Researcher: The target is a thioredoxin family protein from Archaea, and the binder is a nanobody.
Target sequence: MISKPTIHVLLKEEEKTCAKCCKTRNVIERLFTSIPEFQDKIEISYEDVYSEETIKQYGDLIPPVIIIEDRILTEGHVPIMKKLAIDLYNLIES
Starting nanobody: EVQLVESGGGLVQAGGSLRLSCVASGIILDDEITAWYRQPPGNERDWVATIFDDLPFYADSVKGRFTVSRDNAKNTLYLQMNSLEPEDTATYYCWDEDYDIWGQGTLVTVSS

Folding the sequences together gives this model.
Amino acid sequence: MISKPTIHVLLKEEEKTCAKCCKTRNVIERLFTSIPEFQDKIEISYEDVYSEETIKQYGDLIPPVIIIEDRILTEGHVPIMKKLAIDLYNLIES
Amino acid sequence: EVQLVESGGGLVQAGGSLRLSCVASGIILDDEITAWYRQPPGNERDWVATIFDDLPFYADSVKGRFTVSRDNAKNTLYLQMNSLEPEDTATYYCWDEDYDIWGQGTLVTVSS
Repeated sequence: MISKPTIHVLLKEEEKTCAKCCKTRNVIERLFTSIPEFQDKIEISYEDVYSEETIKQYGDLIPPVIIIEDRILTEGHVPIMKKLAIDLYNLIES
Repeated sequence: EVQLVESGGGLVQAGGSLRLSCVASGIILDDEITAWYRQPPGNERDWVATIFDDLPFYADSVKGRFTVSRDNAKNTLYLQMNSLEPEDTATYYCWDEDYDIWGQGTLVTVSS
């Protein structure tokens, strides 16, 4: 049985102090709501970018951060919905 | 005024095929996430297929039998339905994500 791949979304815990974090969560939620296949085949893990665990695992990164299979996809920028969709499509098609 | 209008529904025997159309006005579908949903009689509305930037996505129950596509010149979304089964009987709706708007639906009845 193949487990679902996980995307890690690193945001500030107090998202209201991070406009790009709020926008990033919105982009991801819109995409996964409109393409339910992503919900079925991809796990999303929202994590505090500044937590001790996150820093130990990934280092000091600039939020928002999206990580797929331990590779940083975006850092410090709101993801472009179309490009994220292509990346997630490729993730589930292989 | 943004509007989606479905057509192409009807009565078909099991194993048959139908193509549904969804014509959009007041919105250009090219950059949109658009989808087909269906509501079987007495049941909730279920996701069928989504298309975004020509990438198609399908519910497991229809994968391999249904094809979603878009004709940008006609601003029309299509759903080609092959190998139809009685369980495909439903009212089919098209949906646009950005405007959160639905068409009025088109009824598909698959007889055994």
All structures and binding outcomes here are inferred by computation; none is measured.

Researcher: The first candidate carries I33Y, F57W and D98Y. In the incumbent, I33 in CDR1 packs on the target's S34, F57 in CDR2 covers I35, E37, F38 and Y89, and D98 in CDR3 forms a salt bridge with R30. In which direction is affinity predicted to shift?

Modeller: Downward, and steeply. The starting design remains the incumbent. The candidate has no reliable predicted pose, so its new contacts can't be read. Losing D98's negative charge opposite R30 may contribute, but three edits arrive together and none can be singled out.

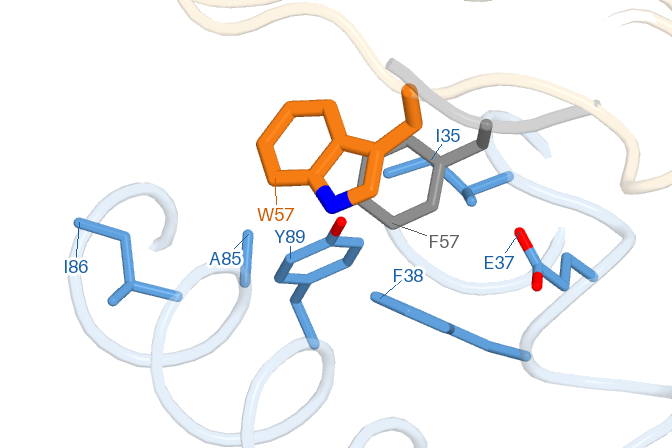
F57W with the target's I35, E37, F38, A85, I86 and Y89: old side chain gray, new one orange, target residues blue. Only one of the repeated predictions is pictured each time, with dashes for its possible hydrogen bonds; some don't hold up in repeat predictions, and the text doesn't count them.

Researcher: Next, I33K, L55I and E97Q. I33 touches the target's S34, L55 in CDR2 packs on I86 and Y89, and E97 in CDR3 pairs with R30 and rests on S34. Should I expect a boost in binding?

Modeller: No, the prediction is a decline. The incumbent stays. K33 now sits near the target's R30, I55 touches K82 and I86, and Q97 hydrogen-bonds to S34 and to R30's backbone. The whole pose also shifts. Repulsion between K33 and R30 is a plausible cost, though the edits aren't separated.

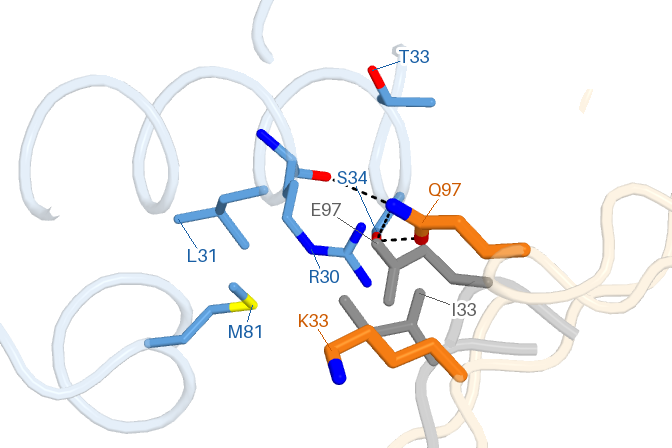
I33K and E97Q, with the target's R30, L31, T33, S34 and M81.

Researcher: Now I33Y alone, replacing the isoleucine that packs on the target's S34. What is it likely to do to binding?

Modeller: Likely diminish it, by a large margin in the predictions. The incumbent stays. Again no trustworthy pose emerges, so there are no new contacts to describe. Tyrosine is bulkier and more polar than isoleucine, which may not suit this spot.

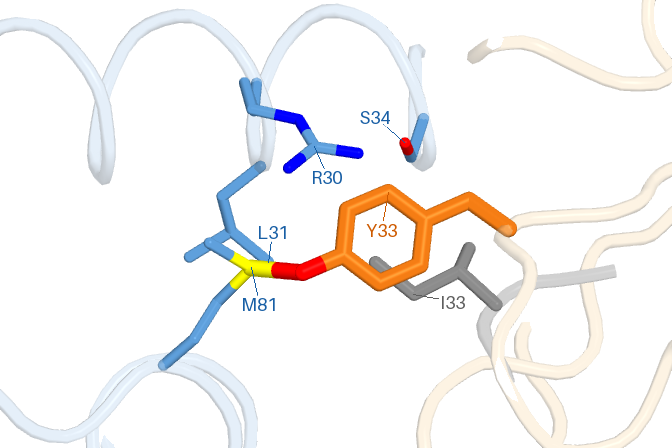
I33Y, with the target's R30, L31, S34 and M81.

Researcher: The next candidate pairs F52Y with L55I, both in CDR2. F52 lies against the target's L31, M81, K82 and A85; L55 covers I86 and Y89. If I order it, does it bind better or worse than the incumbent?

Modeller: Neither; predicted binding is about the same, so the incumbent stays. Y52 keeps all four contacts and adds a hydrogen bond to K82's backbone, while I55 keeps Y89 but loses I86. The gain and the loss may offset each other.

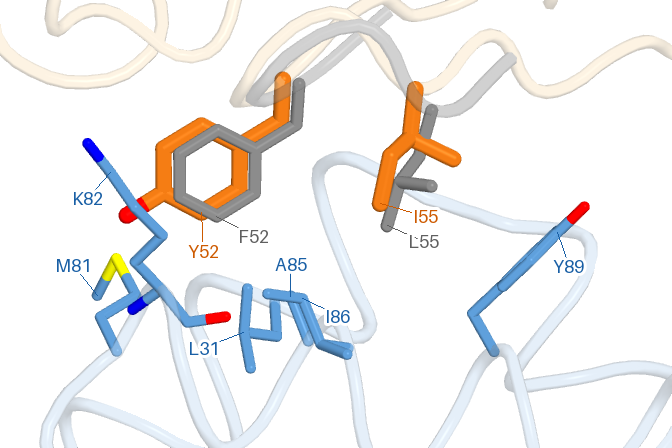
F52Y and L55I, with the target's L31, M81, K82, A85, I86 and Y89.

Researcher: P56T is next. P56, also in CDR2, only grazes the target's Y89. Does the edit sacrifice binding strength?

Modeller: No, predicted strength improves, and P56T is carried forward in the new incumbent. T56 itself has no lasting contact with the target, though neighbouring L55 now also reaches A85. That is a small change, and the contacts don't really explain the gain.

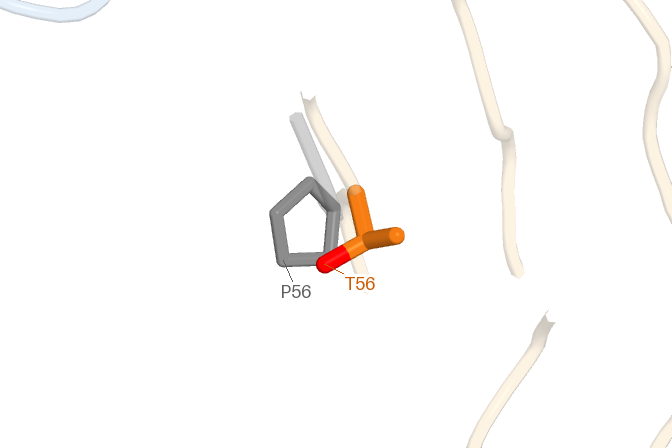
P56T; no target residue is close enough to be drawn.

Researcher: On that background, F57Y. F57 now packs on the target's I35, F38 and Y89. Would binding get stronger?

Modeller: No, it is predicted to weaken. The incumbent stays. Y57 keeps I35 and Y89 but loses F38, and F52 and L55 both lose A85. D54 gains a salt bridge with K82, evidently not enough to compensate. The added hydroxyl is probably a poor match for a largely greasy surface.

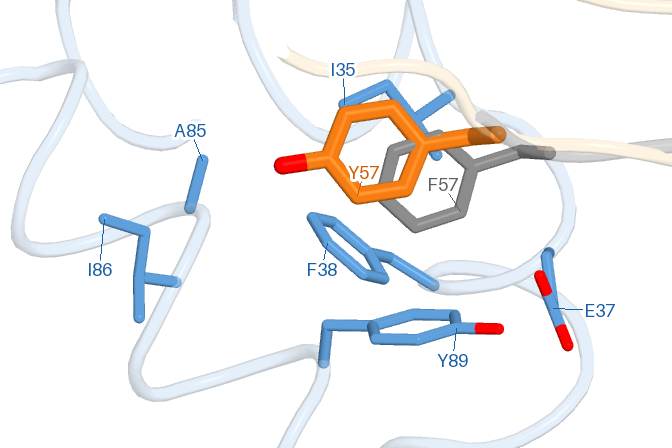
F57Y, with the target's I35, E37, F38, A85, I86 and Y89.

Researcher: T50N with L55Y, then. T50 in CDR2 hydrogen-bonds to the backbone of the target's S34, and L55 packs on A85, I86 and Y89. Which way does predicted affinity move?

Modeller: Downward, by a lot. The incumbent stays. The model finds no pose it trusts, so the new contacts are unknown. Both replacements are larger than the originals and may crowd the interface, but the pair can't be split.

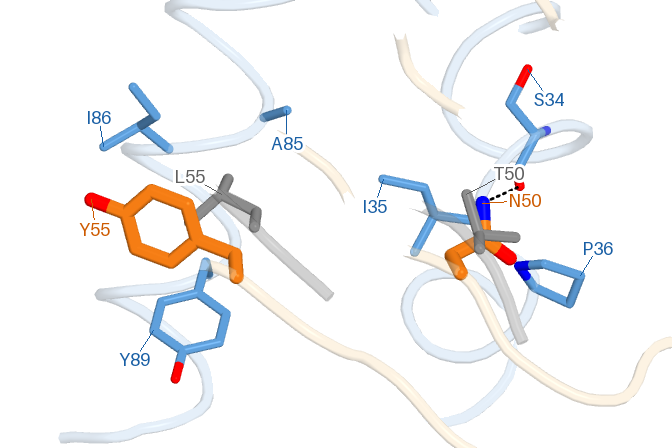
T50N and L55Y, with the target's S34, I35, P36, A85, I86 and Y89.

Researcher: T34L and F52L come together. T34 in CDR1 has no steady contact with the target; F52 packs on L31, M81, K82 and A85. Should I expect a boost?

Modeller: Yes, a boost is predicted, and both edits join the incumbent. L34 still touches nothing on the target, and L52 keeps only M81 and K82. Elsewhere, W47 reaches I35 and D54 forms a salt bridge with K82, while L55 gives up A85 and Y89. The new charge pair may help, but credit can't be divided between the edits.

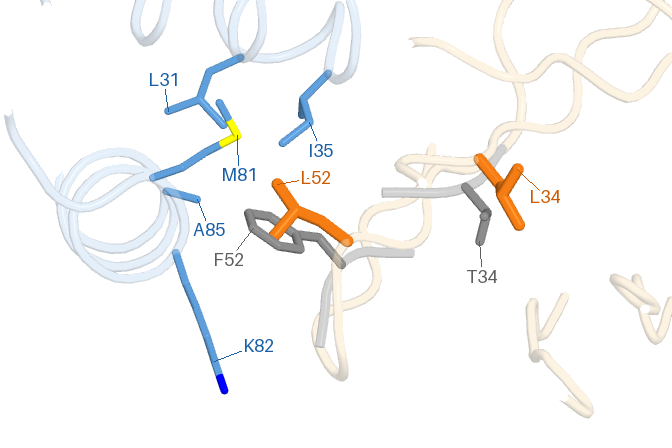
T34L and F52L, with the target's L31, I35, M81, K82 and A85.

Researcher: E32R in CDR1 and Y99G in CDR3 are next. Neither original residue holds a steady contact with the target. What is the pair likely to do to binding?

Modeller: Likely nothing; the prediction is about level, and the incumbent stays. R32 and G99 also make no steady contact, though I33 now packs on the target's S34. Edits away from the interface would be expected to matter little.

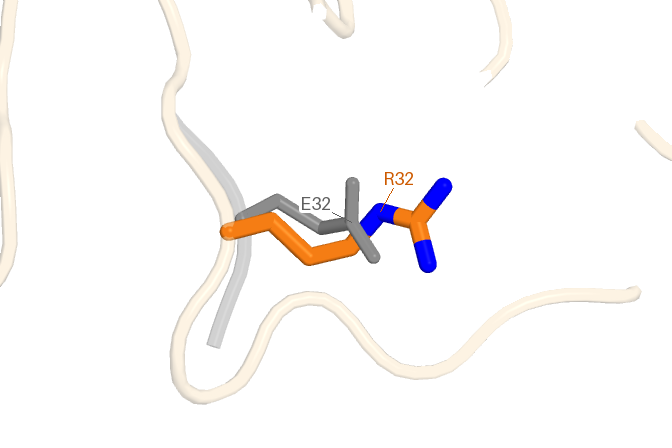
E32R; no target residue is close enough to be drawn.

Researcher: Consider L52Q with D54S. L52 packs on the target's M81 and K82, and D54 forms a salt bridge with K82. Better or worse than the incumbent?

Modeller: Far worse, by prediction. The incumbent stays. No dependable pose results. Q52 is polar where leucine was greasy, and S54 cannot supply the negative charge that pairs with K82; either could hurt, and this candidate doesn't say which.

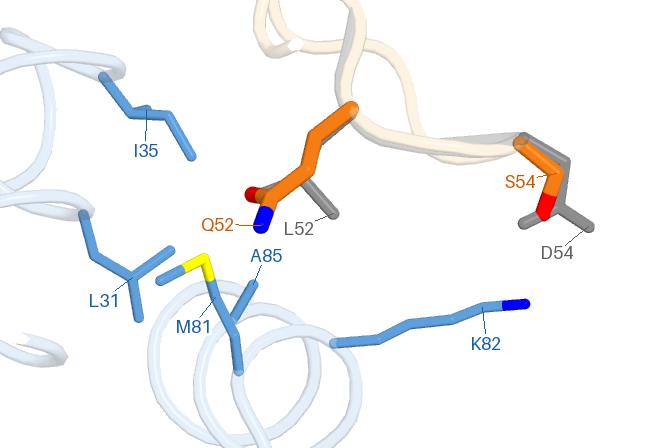
L52Q and D54S, laid onto the earlier design's pose, with the target's L31, I35, M81, K82 and A85.

Researcher: Next come D53Y, D54N and Y58R, all in CDR2. D53 and D54 both form salt bridges with the target's K82, and Y58 just brushes E37. Does this trio sacrifice binding strength?

Modeller: Yes, a great deal of it is predicted to go. The incumbent stays. Y53 packs on K82 and I86, N54 has no steady contact, and R58 still only brushes E37. Both salt bridges with K82 are gone, a likely cost, though the three edits remain entangled.

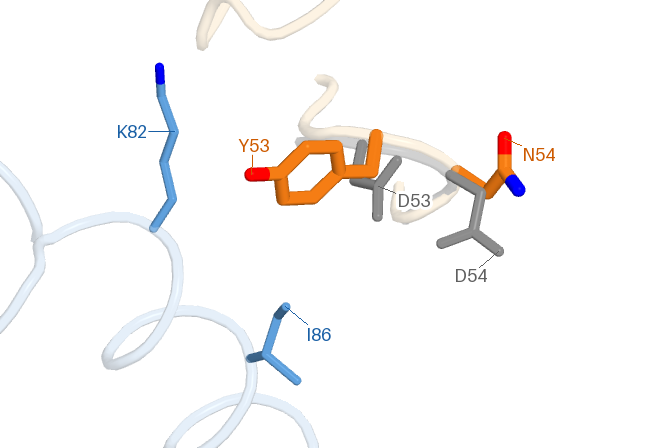
D53Y and D54N, with the target's K82 and I86; the old binder is laid onto the new pose.

Researcher: D100N swaps a CDR3 aspartate that has no steady contact with the target. Would binding get stronger?

Modeller: No, it is predicted to stay about the same, and the incumbent stays too. N100 is equally contact-free, so losing its charge probably matters little here.

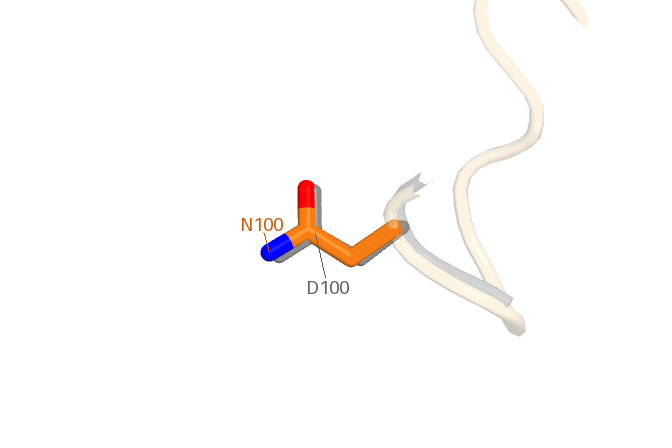
D100N; no target residue is close enough to be drawn.

Researcher: E32R and Y99G return, now with D98R in CDR3. None of the three original residues has a steady contact in the incumbent; D98's early salt bridge with the target's R30 is no longer there. Which direction this time?

Modeller: Upward; affinity is predicted to rise, and all three edits enter the incumbent. The new residues make no steady contact either, though I33 again gains S34. Since E32R and Y99G alone come out level, D98R appears to make the difference in their company. The contacts don't show why.

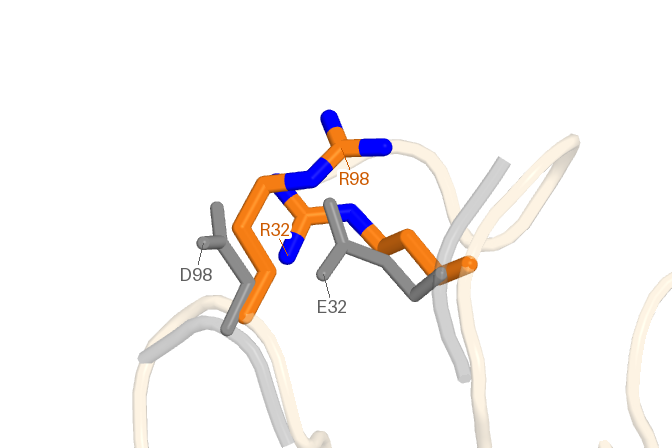
E32R and D98R; no target residue is close enough to be drawn.

Researcher: F57W by itself. F57 packs on the target's I35, F38 and Y89. Should I expect a boost?

Modeller: No, expect a large predicted decline. The incumbent stays. W57 keeps those three contacts and adds E37, but W47 loses E37 and T50 no longer packs on S34 or I35. The larger ring system probably disturbs its neighbours.

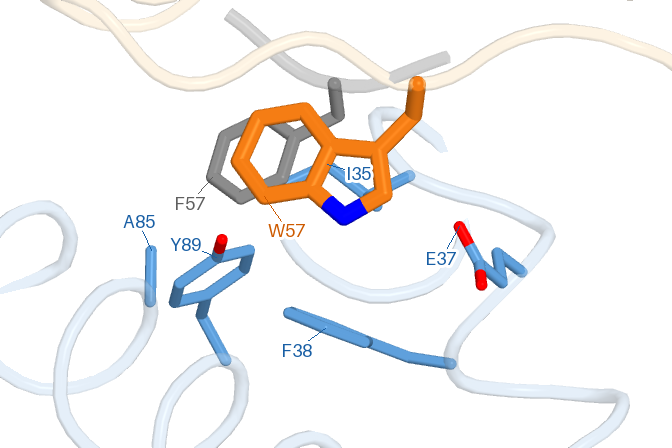
F57W, with the target's I35, E37, F38, A85 and Y89.

Researcher: L52I with D53W. L52 packs on the target's M81 and K82; D53 packs on K82 and forms a salt bridge with it. What is likely to happen to binding?

Modeller: The pair likely diminishes it, and the incumbent stays. I52 only skims L31 and I35, while W53 packs on M81 and K82 but cannot replace the salt bridge. That lost charge pair may matter, though L52I could share the blame.

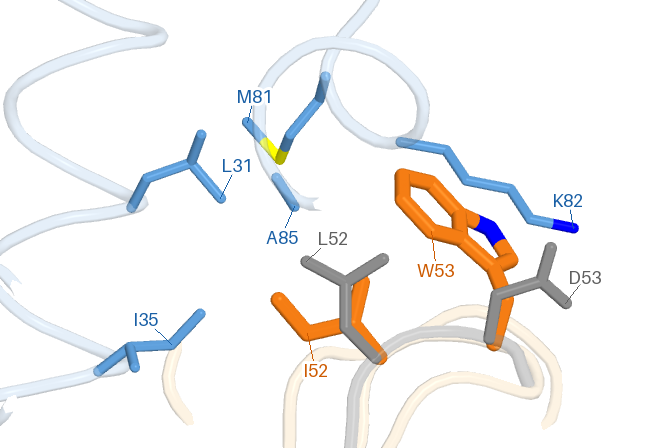
L52I and D53W, with the target's L31, I35, M81, K82 and A85.

Researcher: L52R, Y58P and W95N. L52 packs on the target's M81 and K82, Y58 brushes E37, and W95 in CDR3 packs on S34. Better or worse than the incumbent?

Modeller: Much worse, according to the predictions. The incumbent stays. There is no credible pose to inspect. R52 would bring positive charge near K82, a plausible problem, but the other two edits could be just as harmful.

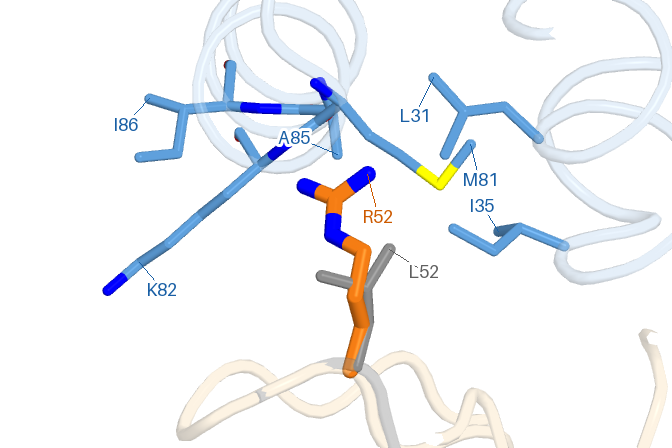
L52R, laid onto the earlier design's pose, with the target's L31, I35, M81, K82, A85 and I86.

Researcher: T50A, L52M and L55E. T50 hydrogen-bonds to the backbone of the target's S34 and packs on S34 and I35; L52 covers M81 and K82; L55 covers K82 and I86. Is strength sacrificed?

Modeller: Yes, heavily, by prediction. The incumbent stays. A50 barely meets S34 and I35, M52 adds A85, and E55 still packs on K82 and I86. K63 also loses its salt bridge with E37. Alanine cannot make T50's side-chain hydrogen bond, a likely part of the loss, but not one this candidate isolates.

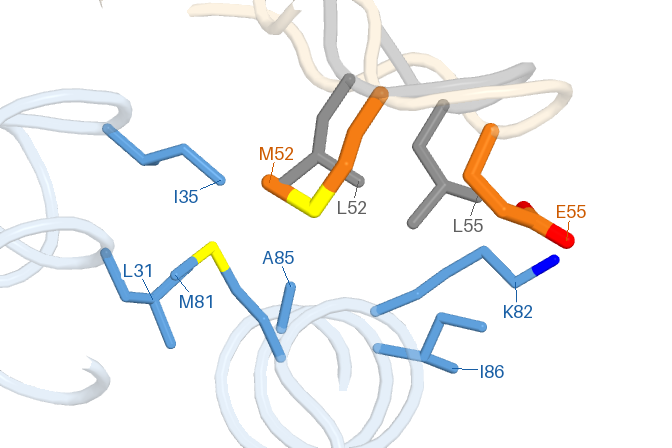
L52M and L55E, with the target's L31, I35, M81, K82, A85 and I86.

Researcher: I33F. I33 now packs on the target's S34 and M81. Would binding get stronger?

Modeller: No, it is predicted to weaken, and the incumbent stays. F33 keeps both contacts and adds L31, but L52 loses M81 and D54 loses its salt bridge with K82. The bulkier ring may displace CDR2.

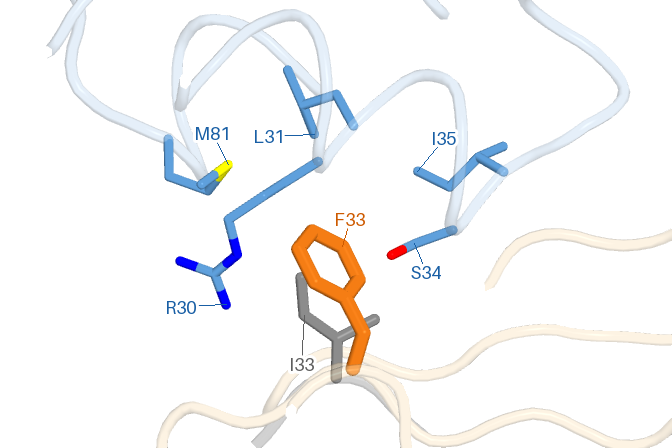
I33F, with the target's R30, L31, S34, I35 and M81.

Researcher: Which design is best overall?

Modeller: The incumbent formed by E32R, T34L, F52L, P56T, D98R and Y99G, predicted to bind far better than the start.
Final design: EVQLVESGGGLVQAGGSLRLSCVASGIILDDRILAWYRQPPGNERDWVATILDDLTFYADSVKGRFTVSRDNAKNTLYLQMNSLEPEDTATYYCWDERGDIWGQGTLVTVSS

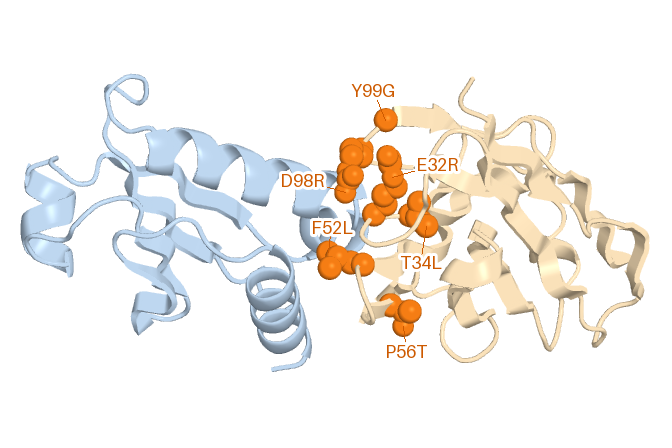
The whole final complex, target pale blue and binder pale orange, with side chains that differ from the start as orange spheres.

Researcher: So what does this target want from a binder?

Modeller: The predictions favor a greasy CDR2 centre flanked by negative charge. Keep phenylalanine at 57, against the target's I35, F38 and Y89; Y and W both lose there when tried alone. Keep isoleucine at 33, since Y and F each lose alone. At 52, leucine sits in the best design, and F52Y holds level alongside L55I; Q and R appear only in groups that fail badly. At 55, keep a greasy, non-aromatic side chain, with less certainty because its edits never come alone.

Aspartates at 53 and 54 suit the target's K82, and E97 suits R30. T50 offers a hydrogen bond to S34's backbone. W47 and W95 add packing, and K63 pairs with E37. Replacements at 50, 53, 54, 95 and 97 appear only in losing combinations, so keeping the originals is sensible rather than proven.

Avoid extra bulk at 33 and 57, and be wary of removing negative charge facing K82. Positions 32, 34, 56, 98, 99 and 100 have no steady contact in the final design and look freer to vary, but the gains seen with P56T and D98R remain unexplained by contacts.